Mutations in a minibinder against a diacetyl reductase domain protein

The target is a diacetyl reductase ((R)-acetoin forming) domain protein from the Terrabacteria group.

Target sequence: MFLVWFMAHKPQQNNLKNNITKGKIINACSIAGHESYEMLSTYSASKHAVRSFTQAAAKELAQDHITVNAYCPGVAKTEMWDRIDAEMVRYNDELQPGEAFAEFSAAIKLGRYQEPRDVANLVSFLASDDSDYITGQAILTDGGLVYR

Starting binder sequence: SEEEEFLESLDRRIIVNNTEPVNGIGPVLVLEFRGVRYVLIEIEEGVYVLARDKNGEKLAELTIPKEDLEKMSPEEFMRLVRSN

Folding the sequences together gives this model.
Amino acid sequence: MFLVWFMAHKPQQNNLKNNITKGKIINACSIAGHESYEMLSTYSASKHAVRSFTQAAAKELAQDHITVNAYCPGVAKTEMWDRIDAEMVRYNDELQPGEAFAEFSAAIKLGRYQEPRDVANLVSFLASDDSDYITGQAILTDGGLVYR
Amino acid sequence: SEEEEFLESLDRRIIVNNTEPVNGIGPVLVLEFRGVRYVLIEIEEGVYVLARDKNGEKLAELTIPKEDLEKMSPEEFMRLVRSN
């Protein structure tokens, strides 16, 4: 499997440090790393921890010319959000199926739910030389949902 | 071999740390090969691919079904991406 094969061969963080060359570490975070969300307390805590790790690692690795950043996706129409919507509906009799997702999506200032290209574009930028002066940041790519 | 050459040519300076979907966006992988940066994202339909050259110009954007990607050699992948 091509993707699984690549995941099995990707370098370790320590290898970057030993190679005295410029490096990029990019952590998967979330809007939940900047806000705690009702019904998602454990998930939100885990993503706040990613943001904290990103900051600490950035400080520790700066002398090695390694930047450490995180990307924070917003709301995409996916099976994960179907499960989140279903849990919220299960515990709130006032919600119909799909309504929790619709409420989150309606708050997106750019007027559409997120697509894979929105994440890919930020990750590509964070992997590029154009982001060399950005480190320790958990960058929201959420269409204007969270302001922190 | 072609696979060995591809593996040896990968830019190992870029690490993406994720083992699970984030807000419905699946695992993300970044690799660089012969001056092209590939961002791969696992999604429900397969694997979304964005490719850019050294100047930041988009070379390709496509989704490859998982079953097709599983059968694909690295060179077949590169040809497919570069032909789009």

All structures and binding effects described here are predicted by computation, and none has been measured.

1. The first design is E70D+P74S, with the starting binder as parent. Binder E70 grazes target M1 and F2, and binder P74 rests against target F2 and W5. Carrying these mutations, the binder is predicted to match the parent. D70 keeps the faint contact, while S74 has no stable partner, so the proline's packing appears dispensable. The parent stays.

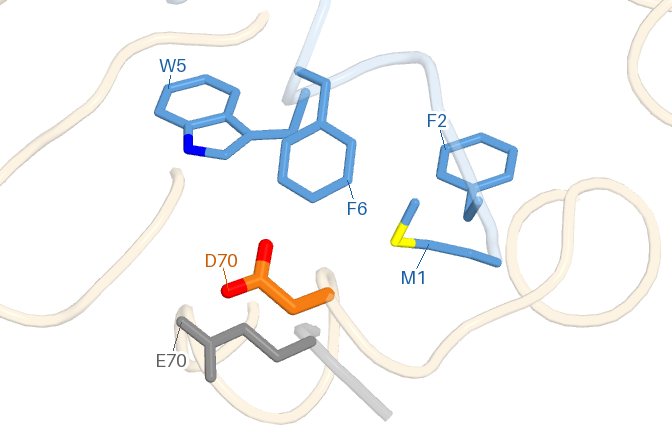
E70D near target M1, F2, W5 and F6, with the old side chain gray, the new one orange and target residues blue. Each close-up shows one of several predicted models, with close polar atoms joined by dashes; the text counts only contacts that most of the models share.

2. In L7E+A51F, L7 of the binder's first helix packs against target W5 and H9, while A51, in its fourth strand, makes no lasting contact. On this prediction, the pair would make binding much weaker, and it is dropped. E7 gives up W5 but hydrogen-bonds to H9, and F51 finds no partner. The lost packing may matter, or the bulky ring may disturb the binder's fold; this design cannot separate them.

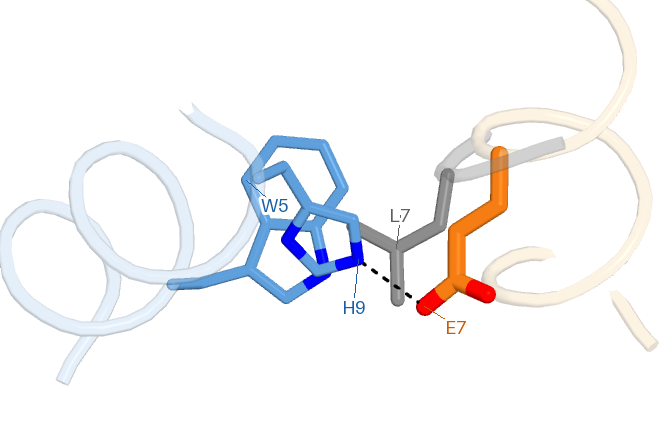
L7E beside target W5 and H9.

3. Next is N17T+E70M. Binder N17, in the first strand, makes backbone hydrogen bonds with target I26 and A28 and also bonds to and packs against N27; E70 skims target M1 and F2. The variant is predicted to perform on par with the parent, which stays. T17 keeps the bonds to I26 and N27 but loses A28, and M70 leaves the target. The end of this strand pairing seems to have some slack.

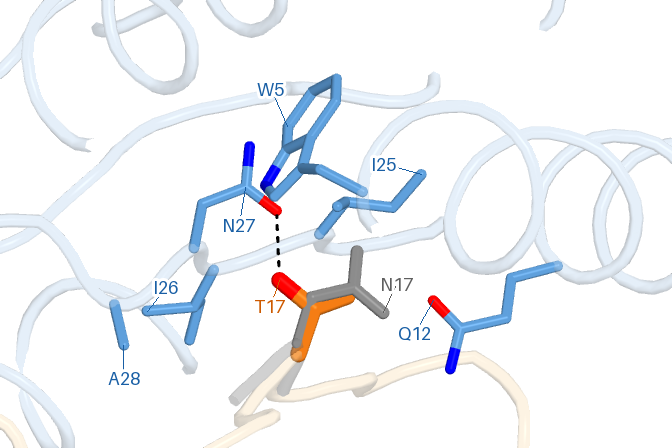
N17T with target I26, N27 and A28.

4. R13S+V22W changes binder loops. R13 pairs its backbone with target K24 and lies near the like-charged K22, while V22 contacts target A28, S30 and P73. The variant is computed to bind about as well as the parent and is set aside. S13 keeps the pairing, touches target I20 and bonds to the K22 backbone; W22 moves onto target Y43. Backbone bonds need no particular side chain, which may explain the tolerance at 13.

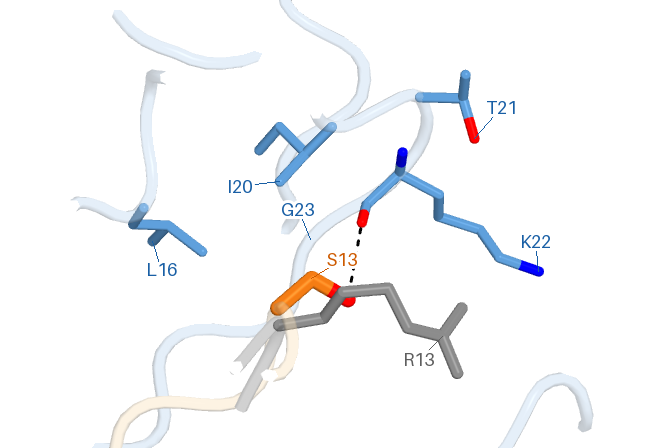
R13S near target I20, T21 and K22.

5. In S9E+R12P, binder S9 has no regular partner and R12 only brushes target L16. With these mutations the binder is predicted to equal the parent, so neither is kept. E9 also stays clear of the target, and P12 packs against target P11. Proline restricts the backbone, but this loop apparently accommodates it.

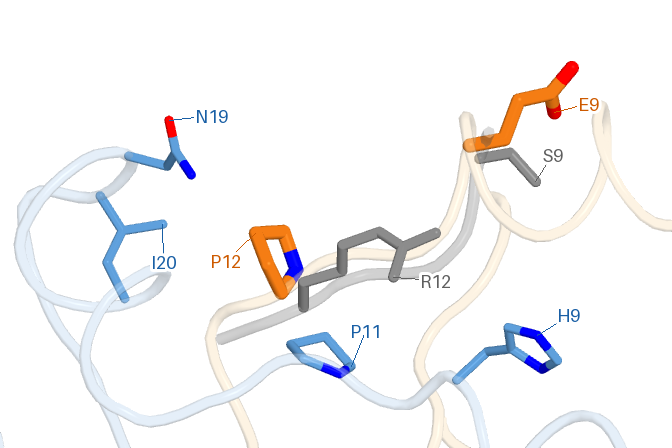
R12P and S9E near target H9, P11, N19 and I20.

6. I15Y+E70W introduces aromatic rings. Binder I15 packs against target P11 and L16 and pairs its backbone with K24 and I26; E70 lightly touches target M1 and F2. The prediction leaves binding about the same, and the parent stays. Y15 loses L16 but retains the rest. W70 forms backbone bonds with M1 and F2 and contacts target V4, so extra contacts at the target's N-terminus bring no evident net gain.

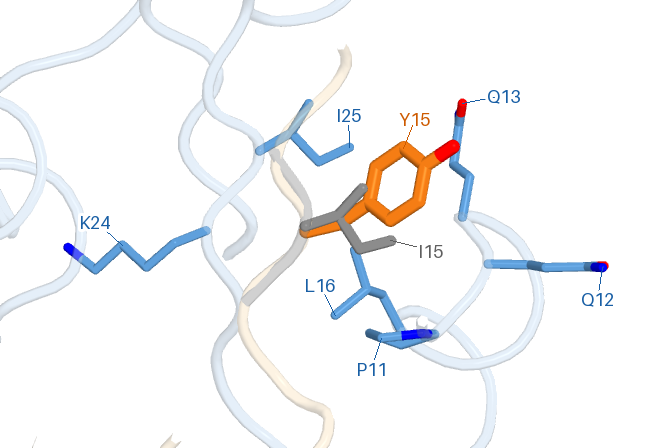
I15Y with target P11, L16, K24 and I25.

7. In E42F+Y48I, binder E42 grazes target L3, and Y48, in the fourth strand, lies across P116, R117 and A120 of a target helix. The variant is predicted to perform far worse than the parent and is discarded. F42 packs against L3, but I48 reaches only P116. A short, branched side chain probably cannot replace the ring's broad surface, although F42 may share the blame.

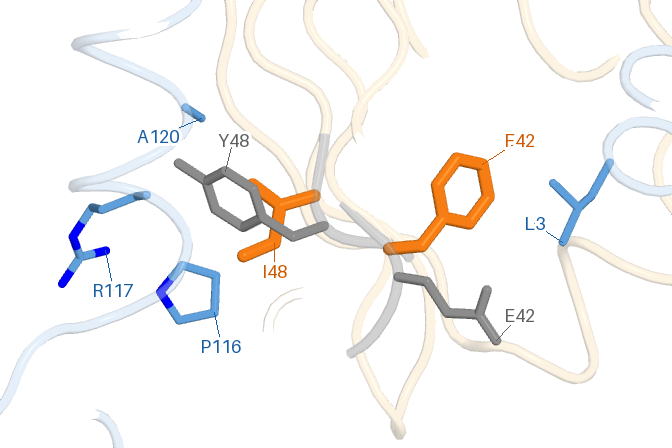
Y48I and E42F with target L3, P116, R117 and A120.

8. E44R+M72F includes a charge reversal. Binder loop residue E44 bonds to the backbone of target E79, close to its negative charge, and M72 just reaches target F2. The variant is modelled as binding much like the parent, which stays. R44 forms a salt bridge with target D82, packs against T78 and bonds to its backbone; F72 rests on F2. These favorable-looking contacts may be offset by the cost of taking charged groups out of water.

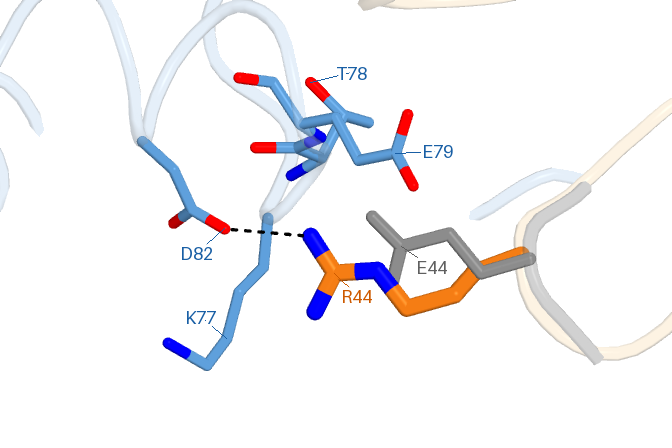
E44R among target T78, E79 and D82.

9. In E32M+Y48E, binder E32 skims target A127, and Y48 covers target P116, R117 and A120. Carrying this pair, the binder is predicted to fall far short of the parent, and it is dropped. M32 has no stable contact. E48 keeps only P116 and forms no salt bridge with R117. Since isoleucine loses the same contacts, the missing ring is a likelier cause than the added charge.

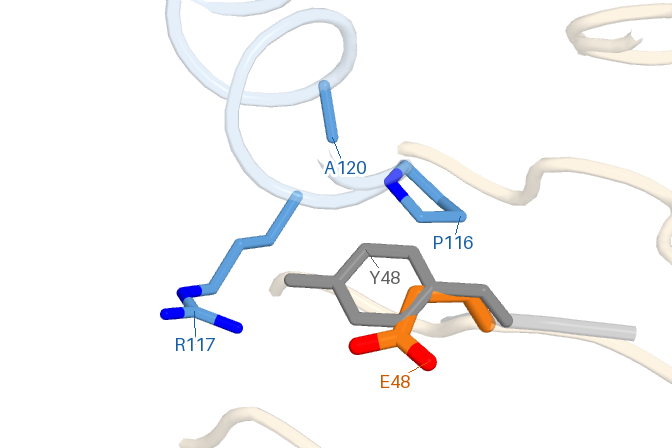
Y48E facing target P116, R117 and A120.

10. E3H+E44Q removes negative charge from the binder. E3 has no consistent partner, and E44 bonds to the backbone of target E79. On this prediction, binding would be essentially unchanged, so the parent stays. H3 makes no steady contact either, and Q44 merely brushes E79. Relief of repulsion may balance the lost bond, or both may be minor.

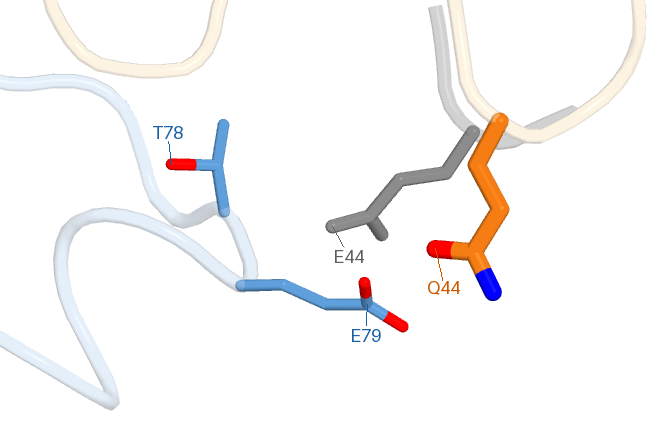
E44Q next to target T78 and E79.

11. In N18S+E44D, binder N18, just beyond the first strand, packs against target A28, and E44 again bonds to the target E79 backbone. The variant is predicted to perform better than the parent and becomes the new parent. S18 hydrogen-bonds to target Y71, and binder V28 now packs against that ring. D44 keeps its bond and adds packing on E79, despite the like charge. Shorter side chains may allow a closer fit, but neither mutation can take sole credit.

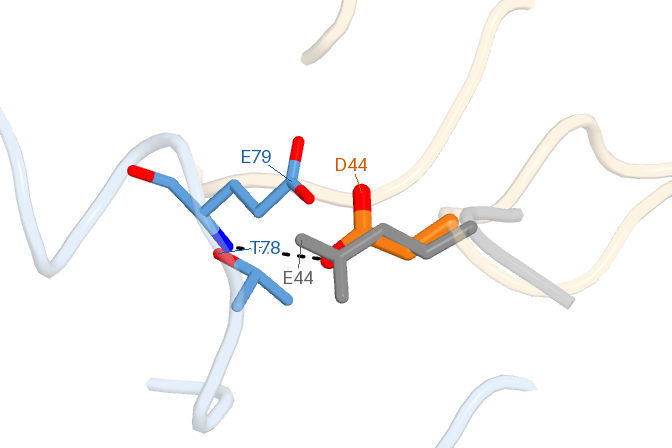
E44D next to target T78 and E79.

12. L50Q+R52Y alters the binder's fourth strand, where L50 packs against target A120 and N121, and R52 hydrogen-bonds to N121. The variant is computed to be comparable to the parent in binding and is not kept. Q50 still touches A120, both new residues bond to N121, and Y52 packs against target S124. This partly polar stretch of helix seems to accept either packing or hydrogen bonding.

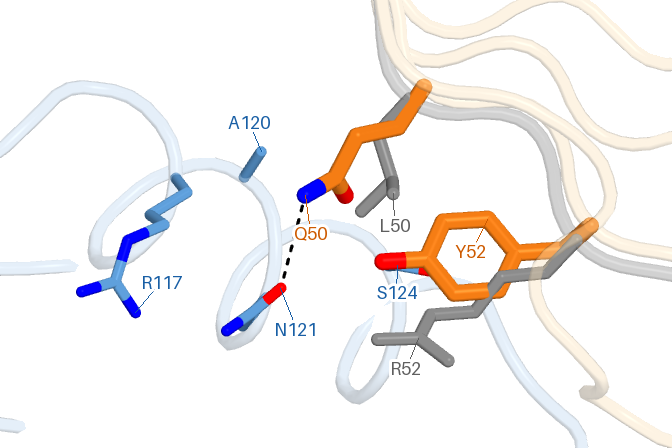
L50Q and R52Y along target R117, A120, N121 and S124.

13. In S18R+P74L, binder S18 bonds to target Y71, while P74 has no lasting contact in this parent. With these mutations the binder is predicted to underperform the parent, which stays. Neither new residue holds on to the target, and binder R37 loses a bond to target S124. Arginine is probably too long to replace serine beside Y71. The earlier tolerance of P74S also points toward position 18, without clearing L74.

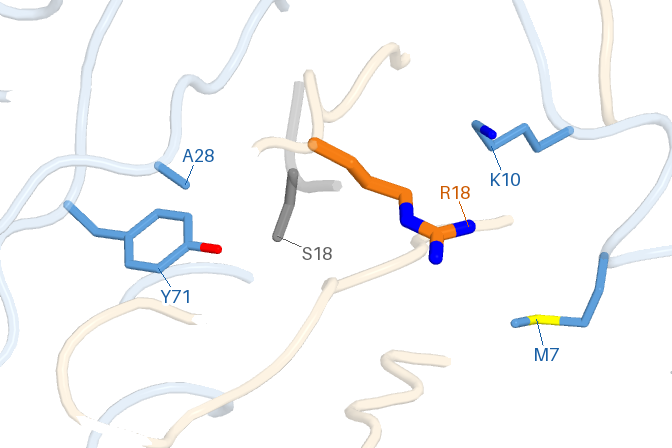
S18R near target M7, K10, A28 and Y71.

14. In R37M+Y48D, R37 of the binder's third strand packs against target S124, A127 and S128 and bonds to S124; Y48 spans target P116, R117 and A120. The prediction is for weaker binding, and the pair is dropped. M37 preserves the packing without the bond, while D48 scarcely reaches P116. Loss of the tyrosine's coverage is again a likely cause, though the missing bond may contribute.

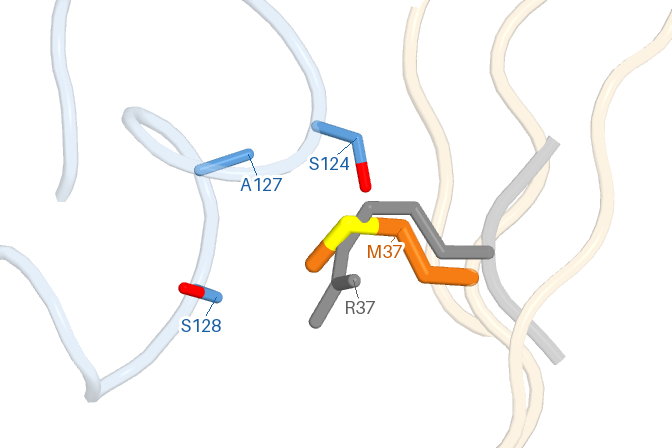
R37M against target S124, A127 and S128.

15. Next is N17Q+I43S. In this parent, binder N17 pairs with target I26 and A28, bonds to Q13 and N27, and packs against N27; I43 rests on target P116. The variant is predicted to perform level with the parent, which stays. Q17 retains the pairing and the N27 bond. S43 largely releases P116, but binder I41 now contacts it, perhaps compensating.

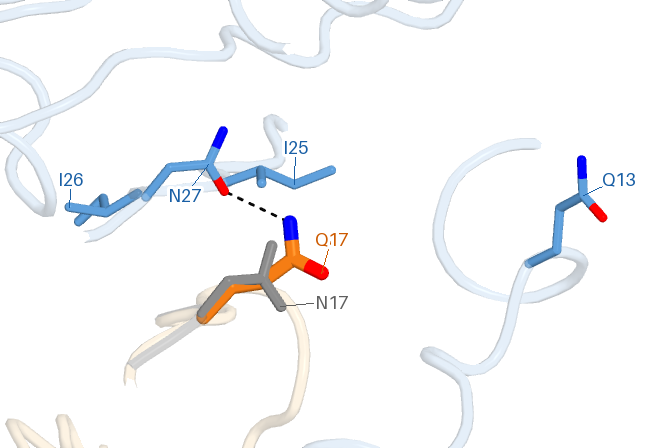
N17Q with target Q13, I26 and N27.

16. In L7E+I43M, binder L7 has no steady partner in this parent, and I43 packs against target P116. The variant is modelled as binding about equally to the parent and is set aside. E7 stays off the target, while M43 preserves the nonpolar contact. This tolerance casts suspicion on A51F in design 2, although L7 did touch the target in that earlier parent.

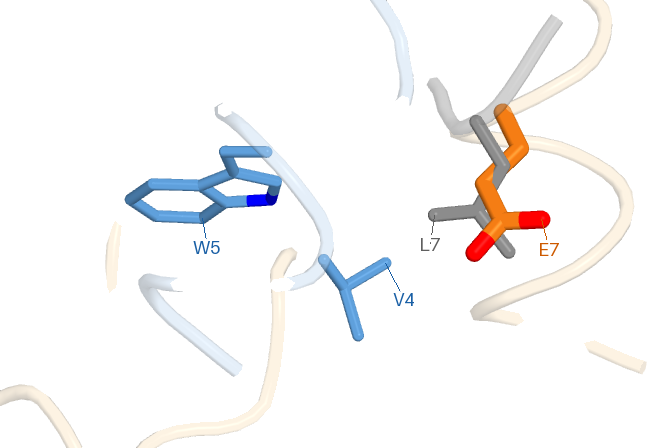
L7E near target V4 and W5.

17. In N23G+L29Q, binder loop residue N23 bonds to the backbones of target P73 and G74 and packs against G74; L29, in the second strand, grazes target F6. Carrying these mutations, the binder is predicted to outperform the parent, and it becomes the new parent. The G23 backbone bonds to target T78, binder P21 gains packing on target M80, and Q29 only brushes target A8. Glycine's small size and backbone freedom plausibly let the loop reseat, though its effect is not isolated.

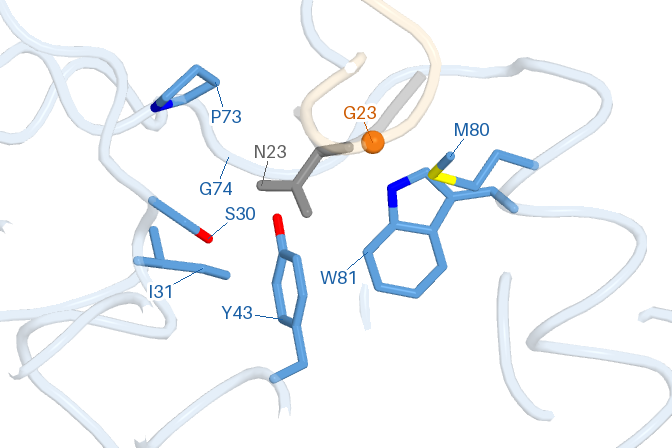
N23G among target P73, G74, M80 and W81.

18. In R12P+T19R, binder R12 lightly touches target N15, and T19 has no stable contact. On this prediction, the pair would leave binding much as it is, so the parent stays. P12 skims target P11, L16 and N19, and R19 finds no regular partner. Both positions appear peripheral to the interface.

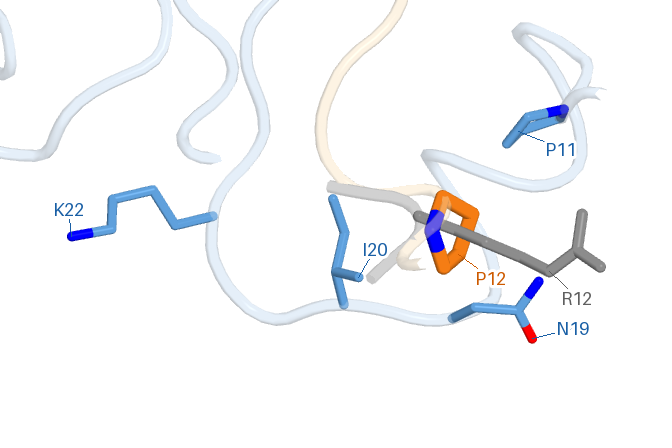
R12P near target P11, N19, I20 and K22.

The best design overall is design 17, which carries N18S+N23G+L29Q+E44D and is predicted to bind far better than the starting binder.

Final binder sequence: SEEEEFLESLDRRIIVNSTEPVGGIGPVQVLEFRGVRYVLIEIDEGVYVLARDKNGEKLAELTIPKEDLEKMSPEEFMRLVRSN

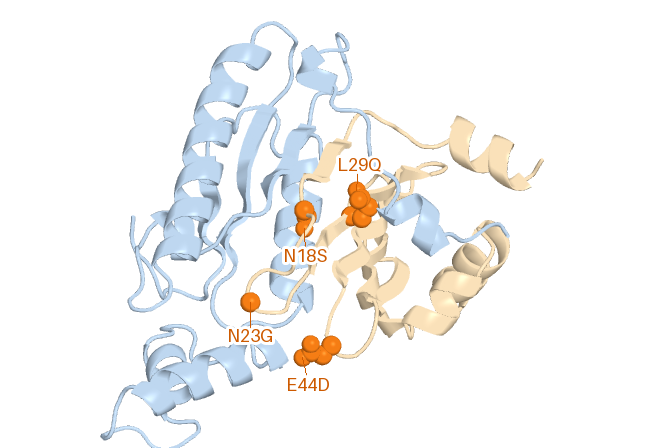
The final complex, with the target pale blue, the binder pale orange and side chains that differ from the start as orange spheres.

The predictions favor a binder that pairs with the target's K24–A28 strand while covering its P116–A127 helix. Binder residues 13 to 17 supply the pairing, which survives several side-chain changes. Nonpolar binder residues I25, V28, V39 and I41 pack against the helix, although none is mutated here. Position 48 appears to need a broad ring such as tyrosine over target P116, R117 and A120: every design replacing it is predicted to bind worse, always alongside a second mutation. Binder positions 50 and 52 accept varied side chains that can meet target N121.

In the binder's loops, the predictions favor small residues: serine at 18 to bond with target Y71, glycine at 23 near target T78, and aspartate at 44 against target E79, each found as part of a pair. They argue against isoleucine or acidic residues at 48 and, less firmly, against arginine at 18 and phenylalanine at 51. Extra packing at the target's N-terminus and charge matching at binder position 44 show no clear predicted benefit.